Ribonuclease VapC, a bacterial enzyme, poses a mixed chemical problem. Its largely helical site sets greasy and aromatic side chains beside glutamates and lysines, so a binder has to cover nonpolar surface without stranding charges away from water. Here the binder is a nanobody, and every structure and binding outcome is a prediction from modelled complexes, with nothing measured.

The target sequence: MILVDTSVLIDFFKGNTNEKVEKFEWILKNKIPFGITHLIYQEILQGAKDEKEFELLKEYLSIQPFYELTKGKESYEEAALLYFKCKKRGINLRSTVDVIIAQIAIENNLYLLHNDRDYSKIAEVENRLKEY

The starting nanobody: AVQLQASGGGFVQPGGSLRLSCAASGFTTFIIVTNWFRQAPGKEREFVSEILRVSGKTYYADSVKGRFTISRDNSKNTVYLQMNSLRAEDTATYYCAKEDPFAPGGGNITYWGQGTQVTVSS

Predicted complex (target, then binder):
């Protein structure tokens, strides 16, 4: 099961061509299921140019599966530990949001489709994070 | 919400060339593929060619391979079909269609343009 990150979705909506967006195009063409998170949903909607685009994006994205953390407080503890492990290895993550999305992918056994080096760096530290 | 304008048809002699255009307007953000179909009078609509918006990968019906070329200009939301070495059997109304896998209410929606007539005759 595939979790698609904001970085890929934004490139797709803008019509930018890269390897990750071509993978997403293939997913859509072949009707392979994919999901997002509530955080990804928020990031996409925040980027809408006007209220018309906001409503269209909301309508289209709302029909996708939404994945979330499954362990309450423990999920956040594990995400914090992952951030700490990265930091101890000299990996400076830009955002706690990326770590939470990575944790969601791990807990739900999802393959993460992304175009953001921070996720690749997290995957170097944590082999439970699978990349698509 | 998506409107398609197909154009470029006309009369041409065998061996000639035409270039069809399919221009899209409206909210095109979610369109992933453009198809060309054709229909001769009294016949079923048949697939001609396909192009993917992002990758640009193309597919052709066997009857047109090597003679027709599909291309796109994403900056103009336009897809082209270059038809070379035209034959009498290519005479048909040509239609463009676009797929949106994110259509409201779920499932795929196909948008159809108005046809453009291509006539190949001596």

Residues are numbered sequentially along each chain, not by an antibody scheme.

## Candidate 1: I32V

For the binder carrying I32V in CDR1, predicted association is favored over the starting design. Isoleucine rests against the target's F12, L28 and K29, while the shorter valine keeps F12 and L28. Elsewhere, binder K57 gains a salt bridge to target E22, though binder R53 loses a backbone hydrogen bond to target E25. Trimming a carbon may let the loops settle differently. This becomes the current lead.

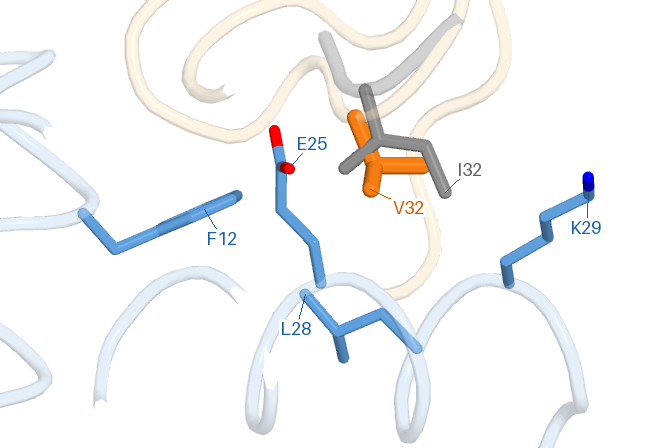
I32V, with the old side chain in gray, the new one in orange, and target F12, E25, L28 and K29 in blue. Here and below, any dashes link polar atoms that lie close in one sampled model; the text follows the consensus of the predictions, so the two can differ.

## Candidate 2: A103S

Engineered into the current lead, the CDR3 mutation A103S preserves predicted binding. Alanine only grazes target Y60 and I63, and serine grazes just I63, so the added hydroxyl seems to have little to work with. The lead keeps alanine.

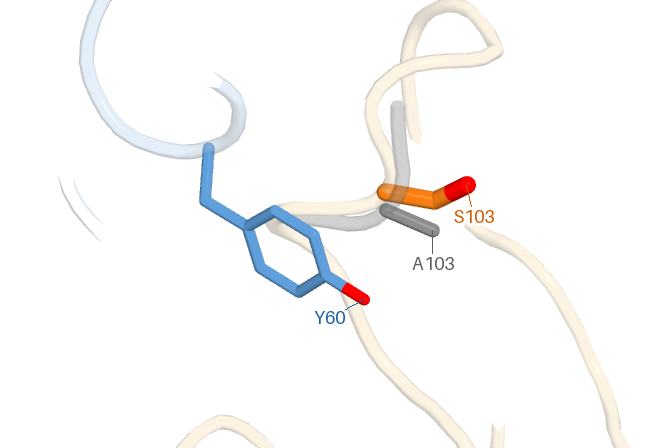
A103S beside target Y60.

## Candidate 3: F30N

When you put F30N into CDR1, predicted affinity falls. Phenylalanine lies against target F13, L57 and Y60, whereas asparagine reaches only Y60, forming a hydrogen bond there. That bond apparently cannot repay the loss of a ring buried among hydrophobic neighbors. F30 stays.

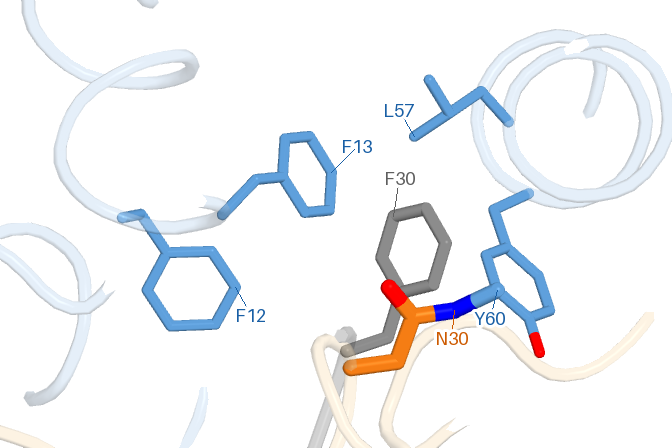
F30N with target F12, F13, L57 and Y60.

## Candidate 4: R53V

R53V, in the binder's CDR2, greatly weakens modelled binding. Arginine donates a hydrogen bond to the backbone of target F12, while valine merely brushes target E25. Next door, binder V54 also loses its hold on target T17, suggesting that the short, branched replacement disturbs the surrounding loop. Arginine is retained.

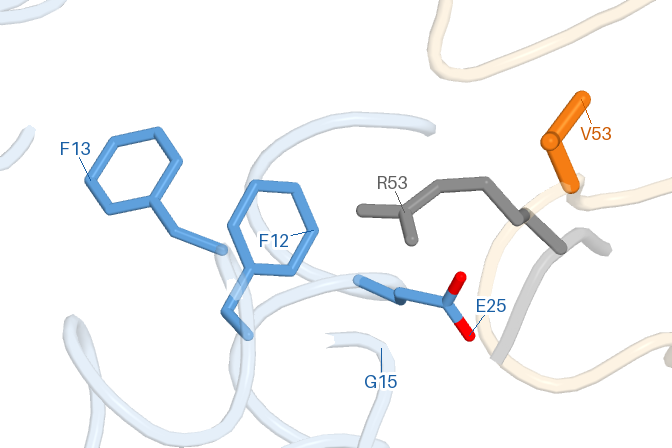
R53V with target F12, F13, G15 and E25.

## Candidate 5: S55Y

Given S55Y in CDR2, the model expects sharply diminished binding. Serine sits against target E22 and hydrogen bonds to target E25 through both backbone and side chain. Tyrosine cannot be placed reliably, so its contacts are unknown, but its ring plausibly outgrows this close polar fit. The lead keeps serine.

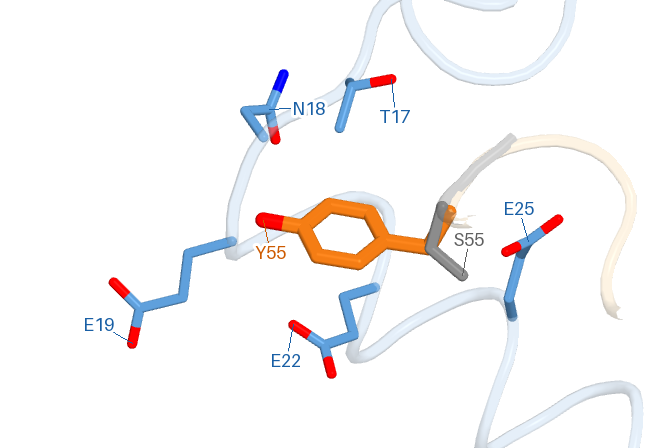
S55Y with target T17, N18, E19, E22 and E25.

## Candidate 6: V32T

With V32T in CDR1, computed association is disfavored relative to the current lead. Valine touches target F12 and L28, and threonine retains only L28. The two have nearly the same shape, so the likely cost is a hydroxyl replacing a methyl in greasy surroundings. V32 stays.

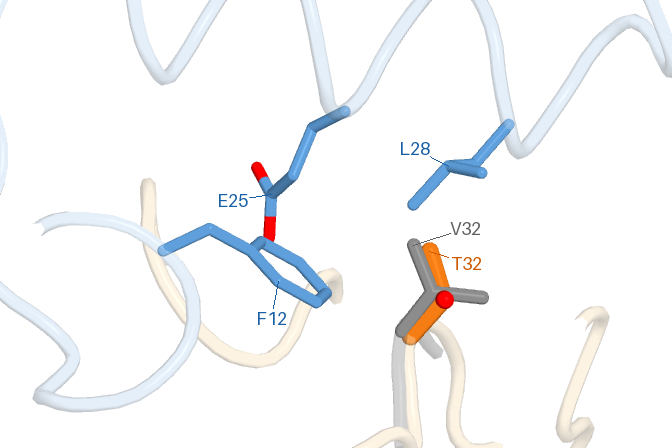
V32T with target F12, E25 and L28.

## Candidate 7: I31L

Built into the current lead, the CDR1 mutation I31L tightens predicted binding. Isoleucine scarcely reaches target F12, and leucine makes no consistent contact, so the effect is probably indirect. Binder T29 and F30 now meet target F12, and binder V33 meets target K29. Among the losses are binder F30's contact with target L57 and binder R53's hydrogen bond to target F12. I31L joins I32V in the lead.

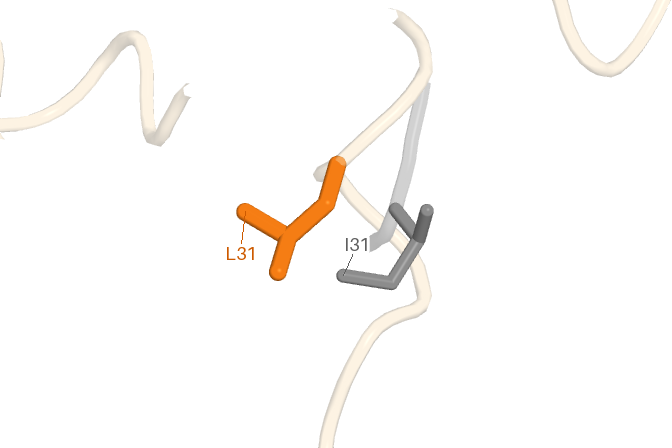
I31L, with no target residue close enough to be drawn.

## Candidate 8: P101V

Put P101V into CDR3, and modelled affinity drops. Proline leans on target L28, while valine contacts target K31 instead. Binder D100 and P104 gain contacts with target Y60, but these seem not to offset losing proline's fit or its restraint on the backbone. P101 remains.

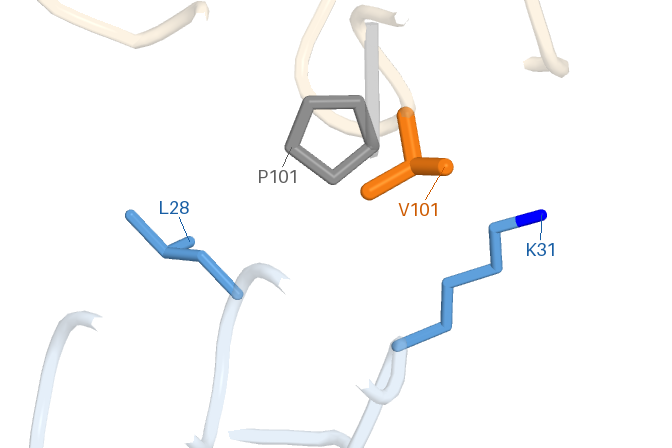
P101V with target L28 and K31.

## Candidate 9: L52H

L52H in CDR2 weakens predicted binding severely. Leucine lies along target E25 and K29, whose charged tips sit on nonpolar stems. The histidine variant yields no trustworthy arrangement, so contacts cannot explain the result, though a polar ring may suit those stems poorly. The lead is unchanged.

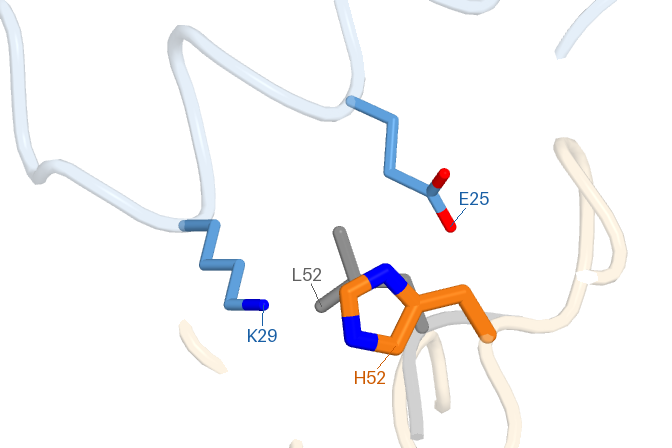
L52H with target E25 and K29.

## Candidate 10: L52W

Given L52W at the same position, the expected binding is much diminished. Tryptophan keeps target E25 and K29 and adds target W26. However, binder E50 loses its salt bridge to K29, which pairs with binder E99 instead. The bulky ring may disrupt the fit around this lysine, even while reaching more of the target. Leucine stays.

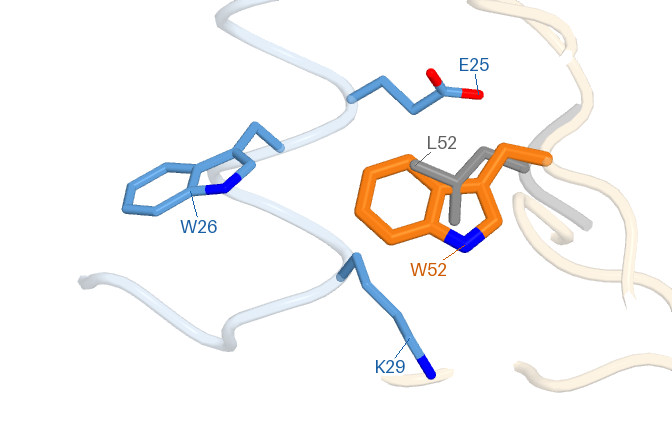
L52W with target E25, W26 and K29.

## Candidate 11: V33S

For the binder carrying V33S in CDR1, predicted association is less favorable than for the current lead. Valine rests on target K29, but serine finds no lasting partner. Binder T29, F30 and V32 all lose contact with target F12 as well, which suggests that valine helps position the loop. V33 is kept.

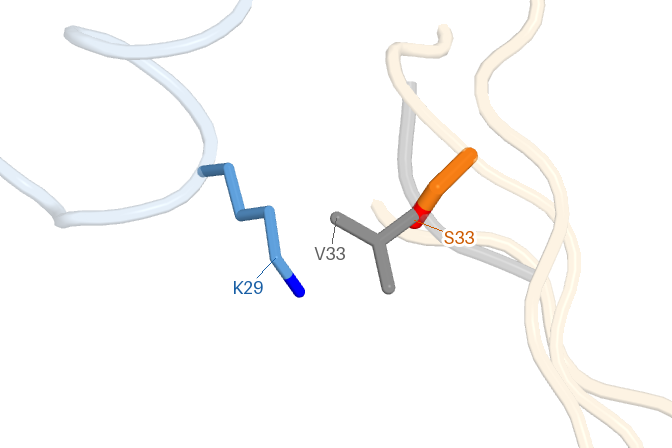
V33S beside target K29.

## Candidate 12: P101L

Introduced into the current lead, P101L loosens computed binding. Leucine preserves this CDR3 position's contact with target L28 and adds target K29, but binder V32 and V33 lose their respective contacts with those same residues. Since valine also fares worse here, proline's compact, rigid ring may be what matters. The lead keeps it.

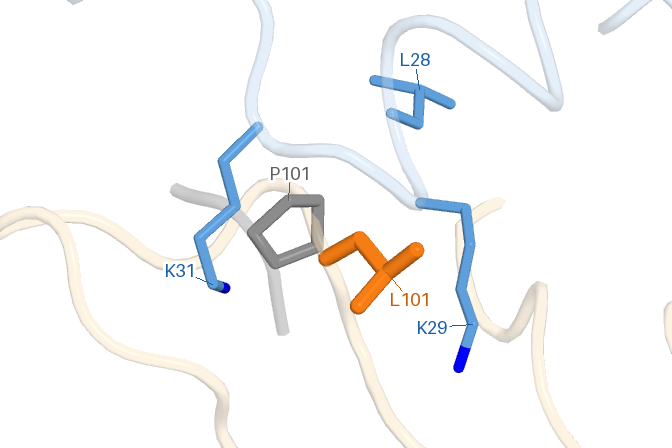
P101L with target L28, K29 and K31.

## Candidate 13: R53Y

When R53Y goes into CDR2, predicted affinity falls steeply. In this lead, arginine makes a backbone hydrogen bond to target E25, which tyrosine only skims. Binder F27 also loses target Y60, and binder T29 loses target F12 and F13. As with valine, replacing arginine appears to unsettle contacts beyond its own. R53 stays.

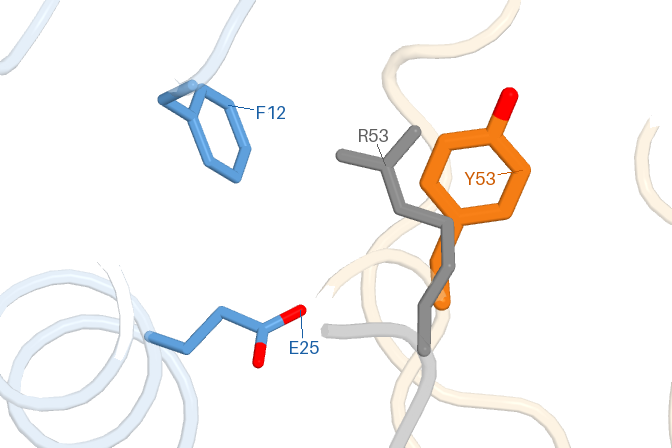
R53Y with target F12 and E25.

## Candidate 14: F102I

F102I, in the binder's CDR3, strengthens modelled binding. Phenylalanine contacts target L28, F34, Y60, I63 and Q64, while isoleucine keeps L28, F34 and Y60. The smaller hydrophobe may simply fit more comfortably. Binder D100 gains a hydrogen bond to target Y60, but that bond also appears in weaker candidates and cannot explain the gain alone. F102I is carried into the lead.

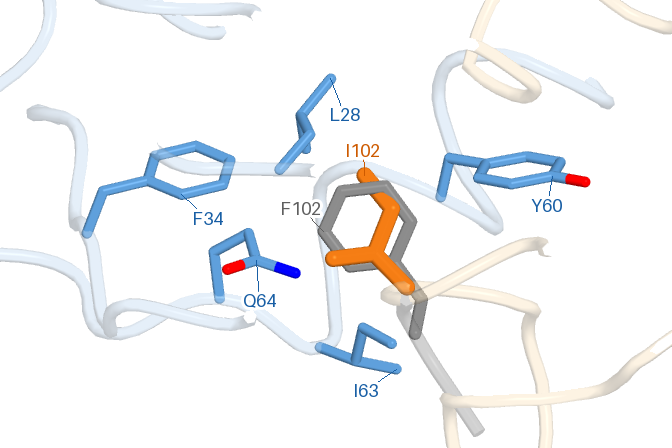
F102I with target L28, F34, Y60, I63 and Q64.

## Candidate 15: L52Y

Given L52Y in CDR2, the model expects far poorer binding. Tyrosine touches target E25 and K29, just as leucine does. Yet binder V32 and R53 lose their contacts with E25, and binder F30 loses target F24, despite gains at binder V54 and K57. Together with histidine and tryptophan, this suggests that a flat ring is a poor shape here. The lead keeps leucine.

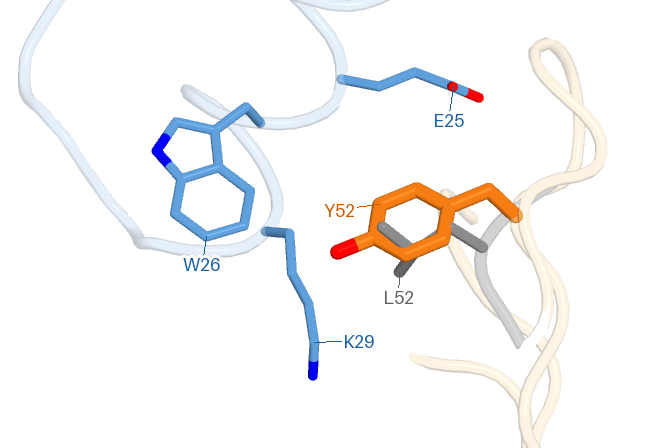
L52Y with target E25, W26 and K29.

## What this target wants

The best design combines I31L, I32V and F102I. It is predicted to bind far better than the start, and its interface is modelled with confidence.

Its sequence: AVQLQASGGGFVQPGGSLRLSCAASGFTTFLVVTNWFRQAPGKEREFVSEILRVSGKTYYADSVKGRFTISRDNSKNTVYLQMNSLRAEDTATYYCAKEDPIAPGGGNITYWGQGTQVTVSS

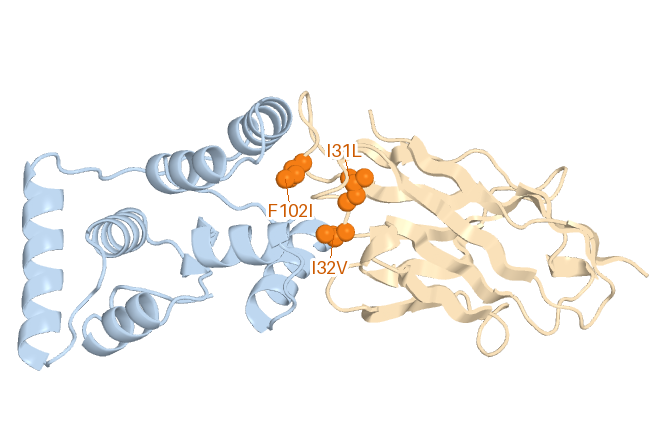
The whole final complex, with the target in pale blue, the binder in pale orange, and side chains that differ from the start as orange spheres.

The predictions favor well-sized hydrophobes over the target's F12, F13, L28, F34 and Y60. On the binder, that means aromatic F30, compact V32, rigid P101 and aliphatic I102, with L31 probably helping indirectly. Position 103 accepts either alanine or serine.

Along the target's charged E22, E25 and K29, the models favor a close fit with polar partners. Binder V33, L52 and V54 supply nonpolar cover, R53 and the small S55 supply hydrogen bonds, and E50 pairs with the lysine, although E50 and V54 are not themselves varied.

The changes to avoid, by these predictions, are polar substitutions at binder positions 30, 32 and 33, the loss of proline at 101, and above all aromatic rings at 52 or 55 and the loss of arginine at 53.